# Nanobody substitutions against a RelE/ParE family toxin

The target is a type II toxin-antitoxin system RelE/ParE family toxin from Hyphobacterium.

Target sequence: MPRFRLSREAASDIEAIAHYTVEQWGDAQAIAYIDGLRATCEQIANHPELGVLIDGFEGKVRRFRSGHHVLHYRVRDGVMEIIAFRHKRSRKA

Starting nanobody, numbered sequentially along the chain: QVQLQESGGGLVQPGGSLRLSCAASGTISRISTIGWYRQAPGKERELVASIIFEGFNIYAESVEGRFTISRDNVKNTLYLQMNSLKPEDTAMYYCRDRNRDSWGQGTQVTVSS

Computed backbone of the complex, before any changes:
């Protein structure tokens, strides 16, 4: 079983980030950046408490920064789910 | 020009397994998004699984936990291991390299009791 899964929204976000980073930084740096995001996903899957809790009454959604993005995630049915990858300068970050 | 050729489909009982292969005629870029799609009769083609930059594996909810996508860069081949097959998995399965907007010819998977 994977250590984490992506929501439909998160999958769309990562695809967009991947293509954007190629345009901005070229192939090698884009690959390294996406590897960094994946490594962060694995880190917080091992230690979900590292992120900042942003919903204290409903759903335990947390945020954790990786580079220029903020990962929103929760634990559901014992599995960590990445909900979204938001750019750090986004209002929703 | 990269050509994609799927293989490994067939007729299988519910609960069975199949492994699909997609052989590429040339190198698949490390920045490729490459994956498997399927189309059942009378339905639209839908994403089954994909690999983004070798960093993220994406699965449709209906197959998560049962299917595993993988990529062999030496052989330039994409795989789909399909376990616990159900009749609703019956479809023509296609390999796609999104960077080159290319599709294979498809391989039929039929799950029937």
């Amino acid at each position: 079983m994977p250590r984490f899964r992506l929501s439909r929204e998160a999958a769309s976000d990562i695809e967009a980030i991947a293509h954007y980073t190629v345009e901005q930084w070229g192939d090698a740096q884009a690959i390294a950046y996406i590897d960094g995001l994946r490594a962060t996903c694995e880190q917080i899957a091992n230690h979900p408490e590292l992120g900042v809790l942003i919903d204290g009454f409903e759903g335990k959604v947390r945020r954790f920064r990786s580079g220029h993005h903020v990962l929103h995630y929760r634990v559901r049915d014992g599995v960590m789910e990445i909900i979204a990858f938001r750019h750090k300068r986004s209002r929703k970050a | 020009q990269v050509q994609l050729q799927e293989s490994g489909g067939g007729l299988v009982q519910p609960g069975g397994s199949l492994r699909l292969s997609c052989a590429a005629s040339g190198t698949i870029s490390r920045i490729s998004t490459i994956g498997w799609y399927r189309q059942a009769p009378g339905k639209e083609r839908e994403l089954v699984a994909s690999i983004i930059f070798e960093g993220f594996n994406i699965y449709a909810e209906s197959v998560e936990g049962r299917f595993t996508i993988s990529r062999d860069n030496v052989k330039n081949t994409l795989y789909l291991q399909m376990n616990s097959l159900k009749p609703e998995d019956t479809a023509m399965y296609y390999c796609r390299d999104r960077n080159r907007d290319s599709w294979g010819q498809g391989t039929q998977v039929t799950v029937s009791s």

Every structure here, and every gain, loss or tie, is a computational estimate rather than a measurement.

Round 1. Tyr59→Phe/Arg98→Lys comes out level with the starting design in the prediction, so the parent sequence is unchanged. Neither ring at binder position 59 makes a steady contact with the toxin. In CDR3, Lys98 keeps the salt bridge that arginine makes with target Glu15, which suggests that either positive side chain can serve.

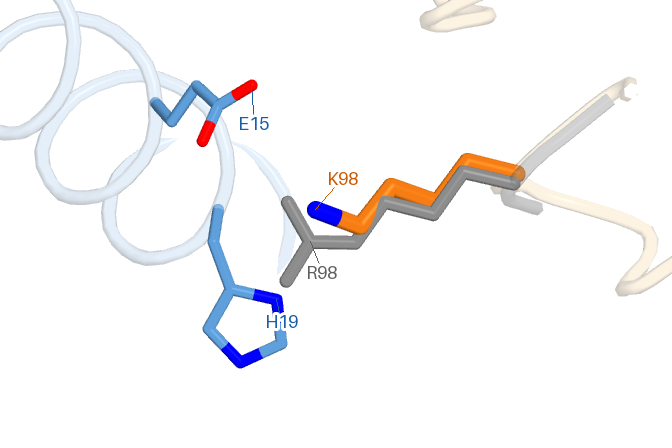
Arg98→Lys beside target Glu15 and His19, with the old side chain in gray, the new one in orange and target residues in blue. Only one of the repeated predictions is pictured each time, with dashes for its possible hydrogen bonds; the text counts only contacts that most of the models share.

Round 2. Ile58→Met/Arg98→Tyr comes out behind in the prediction and is dropped. In CDR2, Ile58 lies against target Leu6 and Ala11, whereas methionine keeps Ala11 but trades Leu6 for Arg8. The uncharged Tyr98 gives up the Glu15 salt bridge and finds no lasting replacement. Either loss could be responsible.

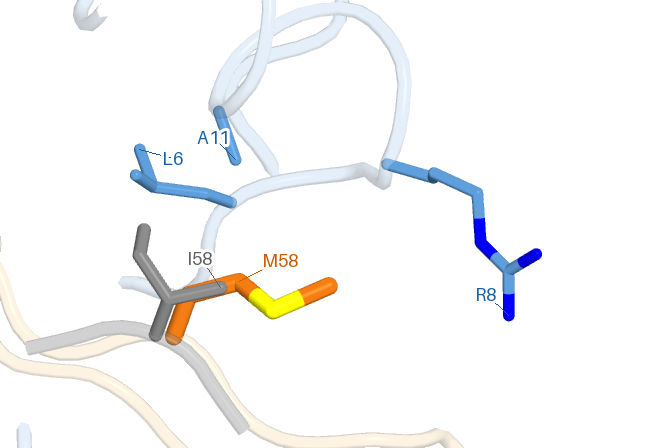
Ile58→Met with target Leu6, Arg8 and Ala11.

Round 3. Ile52→Leu/Asn99→Asp falls far behind the parent sequence in the prediction and is discarded. Ile52 of CDR2 normally rests against target Glu15, while Asn99 of CDR3 has no steady partner. The variant cannot be placed reliably on the toxin, so there are no new contacts to explain the result.

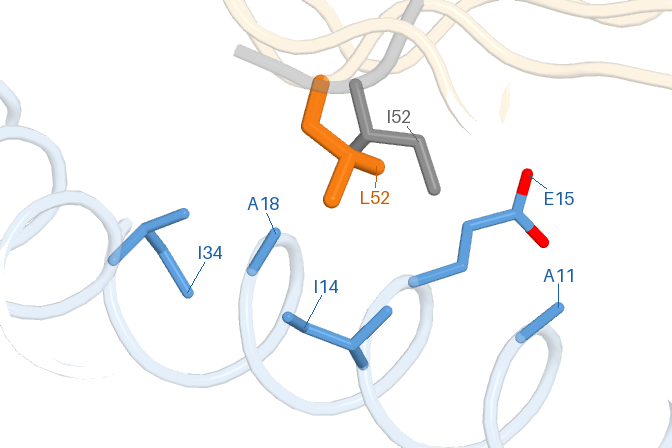
Ile52→Leu with target Ala11, Ile14, Glu15, Ala18 and Ile34.

Round 4. With Phe53→His/Arg98→Ser, the design comes out far behind in the prediction, and the parent sequence stands. Phe53 of CDR2 covers a nonpolar helical patch formed by target Ala18, Val22 and Ile34. Histidine keeps only Ile34 and adds a hydrogen bond to Asp35. Ser98, short and neutral, hardly reaches Glu15. As in round 2, a setback accompanies loss of the salt bridge, though neither round tests that loss alone.

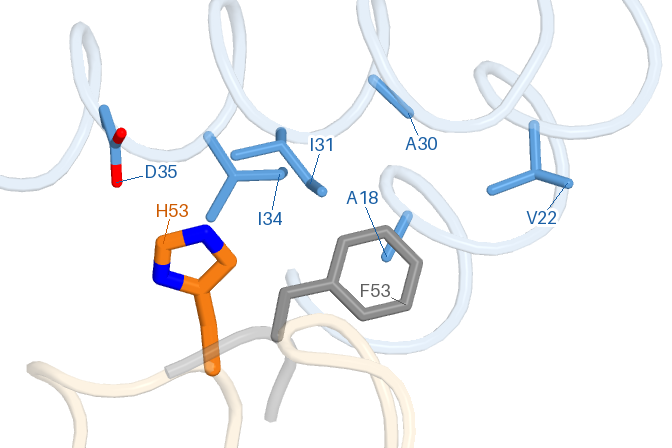
Phe53→His with target Ala18, Val22, Ile34 and Asp35.

Round 5. Asn57→Gln/Ile58→Tyr comes out ahead in the prediction and becomes the parent sequence. Tyr58 keeps isoleucine's contacts with target Leu6 and Ala11 and extends over Ser7 and Arg8, where a loop runs into a helix. Gln57 only grazes Leu6, where asparagine had no steady contact. Binder Ile52 also gains target Ala11 and Ile14, and binder Thr33 gains Glu15, although framework Glu64 loses its salt bridge to target Arg5. The broad tyrosine ring is a plausible source of the gain, but the two substitutions are not separated.

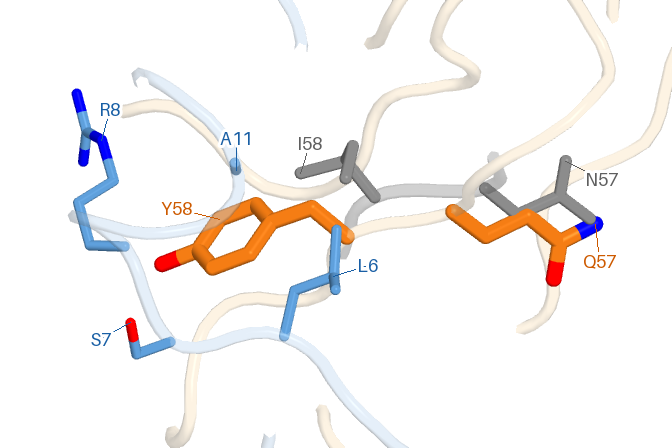
Asn57→Gln/Ile58→Tyr with target Leu6, Ser7, Arg8 and Ala11.

Round 6. Phe53→Tyr makes no clear difference in the prediction and is not kept. The ring leaves target Ala18, Val22 and Ala30 to lie against target Ile31, Ile34 and Asp35, hydrogen bonding to the last. Binder Glu54 gains a backbone hydrogen bond to target Arg38, while Tyr58 loses Leu6. The polar gains may roughly offset the lost packing.

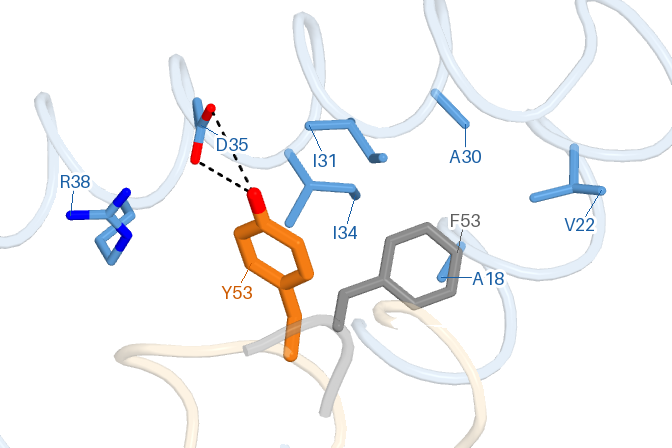
Phe53→Tyr with target Ala18, Val22, Ala30, Ile31, Ile34 and Asp35.

Round 7. Phe56→Tyr comes out far behind in the prediction, leaving the parent sequence in place. Phe56 of CDR2 fills a largely hydrophobic pocket lined by target Phe4, Leu6, Ile14, Ile34, Leu37, Arg38, Cys41 and Phe85. Tyrosine instead lies along Phe4, Arg5 and Leu6, hydrogen bonding to the Leu6 backbone. The whole nanobody shifts, and its Phe53 loses target Ala18 and Val22. Burying a hydroxyl without a partner is costly, which probably explains why the ring leaves the pocket.

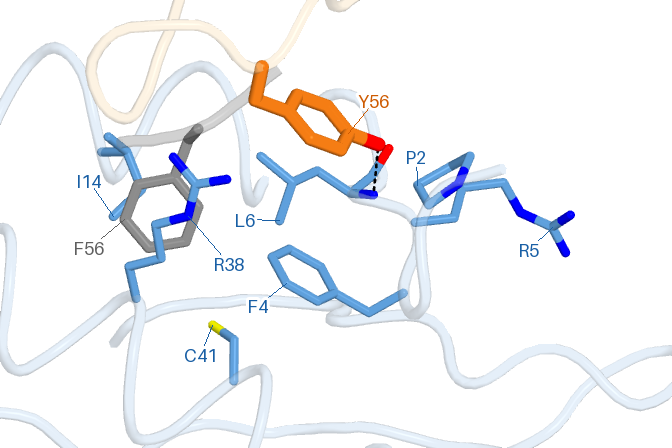
Phe56→Tyr with target Phe4, Arg5, Leu6, Ile14, Arg38 and Cys41.

Round 8. The prediction puts Arg30→Leu/Phe56→Tyr far behind, and it is set aside. In CDR1, Leu30 loses the contact that arginine makes with target Ile31. Tyr56 again abandons most of the pocket, keeping Phe4 and Leu6 and bonding to the Leu6 backbone as the nanobody moves. The tyrosine alone does comparable damage in round 7, so this says little about Leu30.

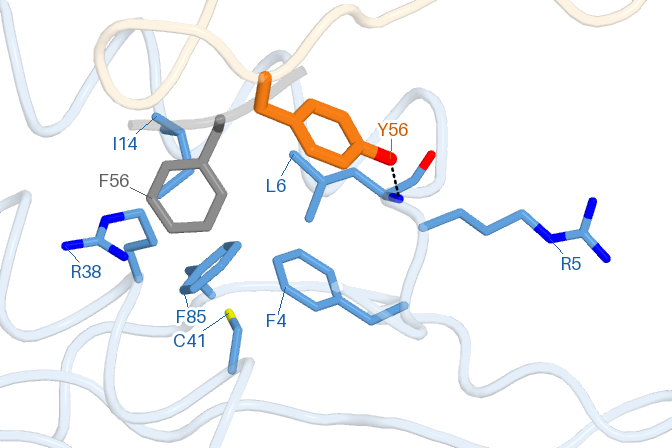
Phe56→Tyr with target Phe4, Leu6, Ile14, Arg38, Cys41 and Phe85.

Round 9. Phe53→Ser/Arg98→Lys moves ahead in the prediction, and both substitutions enter the parent sequence. Of phenylalanine's partners, target Ala18, Val22, Ala30 and Ile34, serine retains only Ile34. Binder Ile31 in CDR1 now picks up Ala18 and Ala30 while leaving Asp27, and Lys98 preserves the Glu15 salt bridge. Removing the ring may let CDR1 settle onto the nonpolar patch, although a contribution from lysine cannot be excluded.

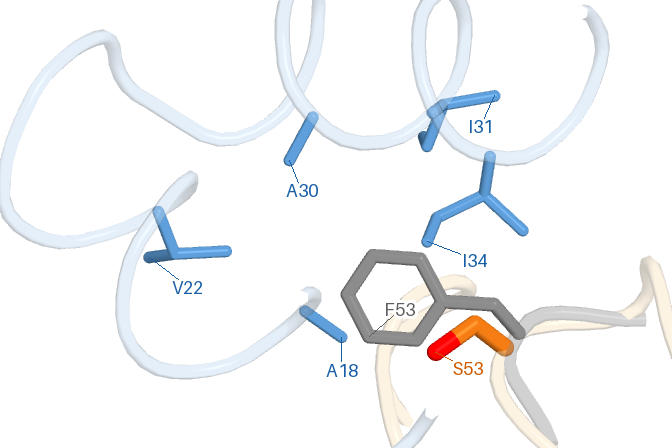
Phe53→Ser with target Ala18, Val22, Ala30, Ile31 and Ile34.

Round 10. Arg30→Tyr ties with the parent sequence in the prediction and is not adopted. Tyrosine lies against target Ile31 as arginine does, so this contact seems not to need a charge. Elsewhere, binder Ser53 loses target Ile34 and Gly55 loses its backbone hydrogen bond to target Arg38, with no evident net cost.

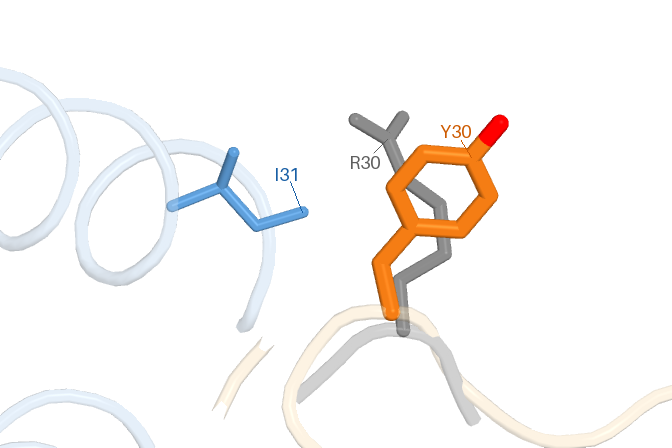
Arg30→Tyr with target Ile31.

Round 11. Ile52→Thr/Lys98→Arg ends up far behind in the prediction and is dropped. Ile52 packs against target Ala11, Ile14 and Glu15, but the smaller, more polar threonine only brushes Ile14. Arg98 still pairs with Glu15. Binder Glu54 now sits close to the like charge of target Asp35, and Tyr58 loses Leu6. Since the salt bridge survives, poorer packing at position 52 is the likelier cause, though it is not tested alone.

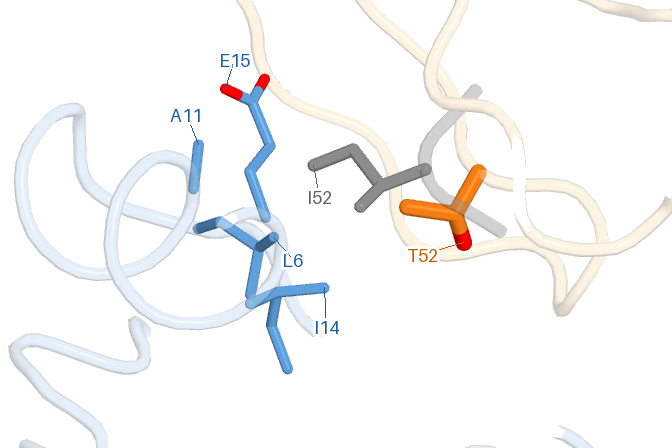
Ile52→Thr with target Leu6, Ala11, Ile14 and Glu15.

Round 12. Ile31→Leu/Lys98→Arg comes out about even in the prediction, so the parent sequence carries on. Binder Leu31 keeps target Val22, Ala30 and Ile31 and exchanges Ala18 for Asp27, while Arg98 maintains the Glu15 salt bridge. The patch appears to accept either aliphatic shape. Arginine's apparent harmlessness here also strengthens the suspicion against Thr52 in round 11.

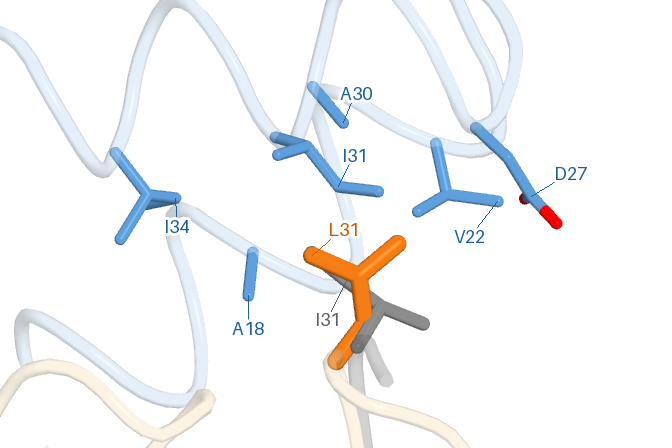
Ile31→Leu with target Ala18, Val22, Asp27, Ala30 and Ile31.

Round 13. Ser53→Ala leaves the prediction essentially unchanged, and serine stays. Both side chains touch target Ile34, though framework Leu47 loses its contact with target Arg8. The serine hydroxyl therefore looks dispensable, consistent with small size being the useful property in round 9.

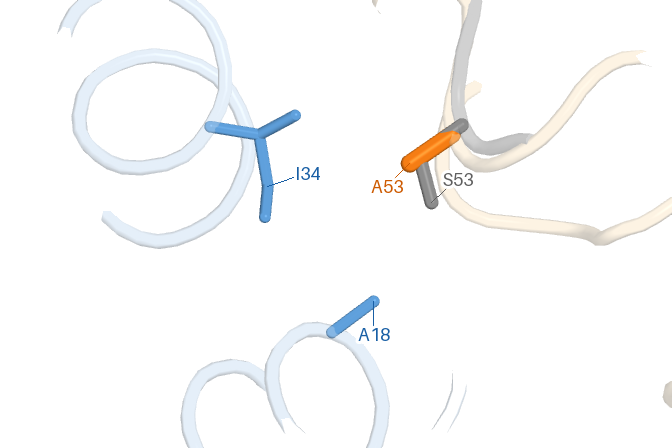
Ser53→Ala with target Ala18 and Ile34.

Round 14. Gly55→Arg comes out ahead in the prediction and is carried into the parent sequence. Glycine at this CDR2 position offers only a backbone hydrogen bond to target Arg38. Arginine keeps that bond, lays its long side chain against target Ile34 and Asp35, and forms a salt bridge with Asp35. Binder Ile31 loses target Ala18, but the added packing and charge pairing apparently outweigh this.

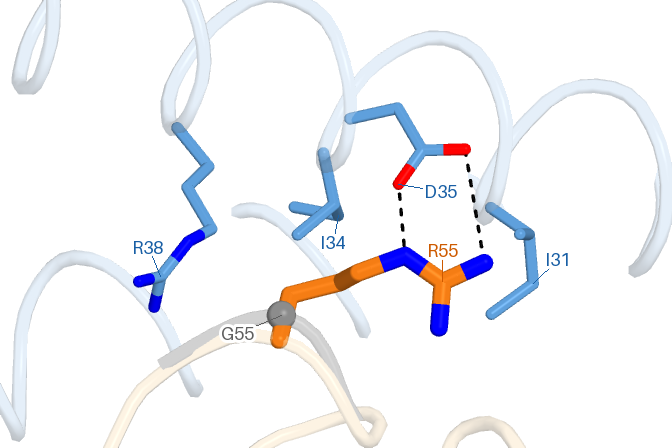
Gly55→Arg with target Ile31, Ile34, Asp35 and Arg38.

Round 15. Arg55→Phe neither gains nor loses ground in the prediction, and arginine is retained. Phenylalanine gives up the salt bridge and the backbone hydrogen bond but spreads across target Ile31, Ile34, Asp35 and Arg38, while binder Ile31 regains target Ala18. Covering this helix face may thus matter more than the charge, since broader packing seems able to replace the polar contacts.

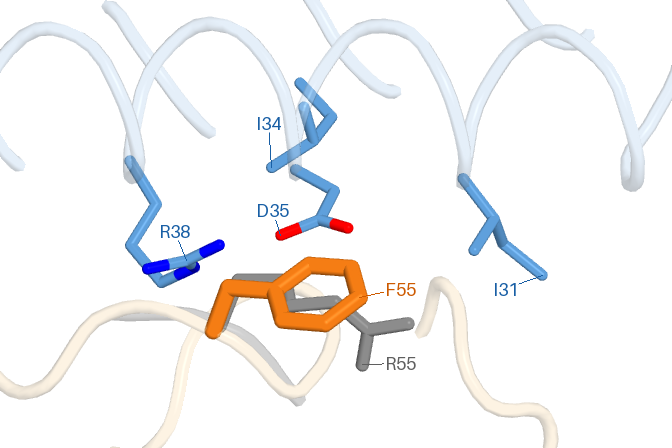
Arg55→Phe with target Ile31, Ile34, Asp35 and Arg38.

Round 16. Phe56→Trp/Gln57→Leu comes out behind in the prediction and is not kept. Tryptophan reaches the same pocket residues as phenylalanine, and Leu57, like glutamine, makes only glancing contact with target Leu6. However, binder Arg55 loses its packing on target Ile34 and Asp35 and approaches the positive charge of Arg38. The bulkier ring may disturb its neighbor, but Leu57 could share the responsibility.

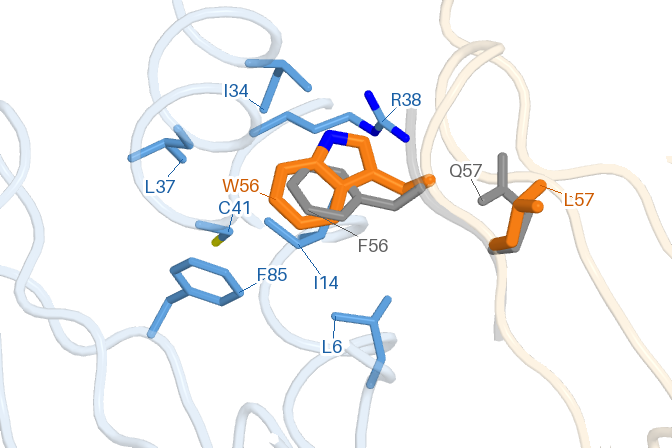
Phe56→Trp/Gln57→Leu with target Leu6, Ile14, Ile34, Leu37, Arg38, Cys41 and Phe85.

The best design overall is the parent sequence from round 14, carrying Phe53→Ser/Gly55→Arg/Asn57→Gln/Ile58→Tyr/Arg98→Lys. It comes out far ahead of the starting nanobody in the prediction, with a confidently modelled interface.

Final sequence: QVQLQESGGGLVQPGGSLRLSCAASGTISRISTIGWYRQAPGKERELVASIISERFQYYAESVEGRFTISRDNVKNTLYLQMNSLKPEDTAMYYCRDKNRDSWGQGTQVTVSS

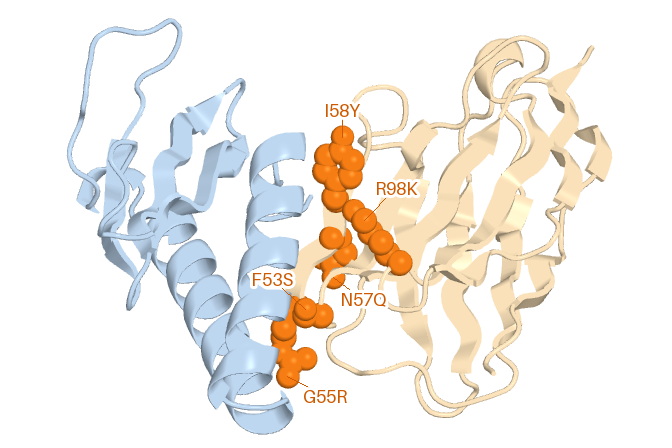
The whole final complex, with the target in pale blue, the binder in pale orange and the side chains that differ from the start as orange spheres.

Against this toxin, the predictions favor an interface carried mainly by CDR2, with binder Phe56 in the hydrophobic pocket around target Leu6, Ile14, Leu37 and Phe85. Beside it, they favor Ile52 against target Ala11, Ile14 and Glu15, and Tyr58, introduced together with Gln57, across target Leu6 to Ala11. Binder position 55 does best with a large side chain, arginine or phenylalanine, over target Ile34 and Asp35. Position 53 can be as small as serine or alanine, with an aliphatic residue at binder position 31 covering the patch around target Val22. In CDR3, the favored designs keep lysine or arginine at position 98 to pair with target Glu15.

The clearest thing to avoid, on these predictions, is tyrosine at binder position 56. Tryptophan there, leucine or threonine at 52, and an uncharged residue at 98 also appear only in designs that fall behind, though always alongside a second substitution.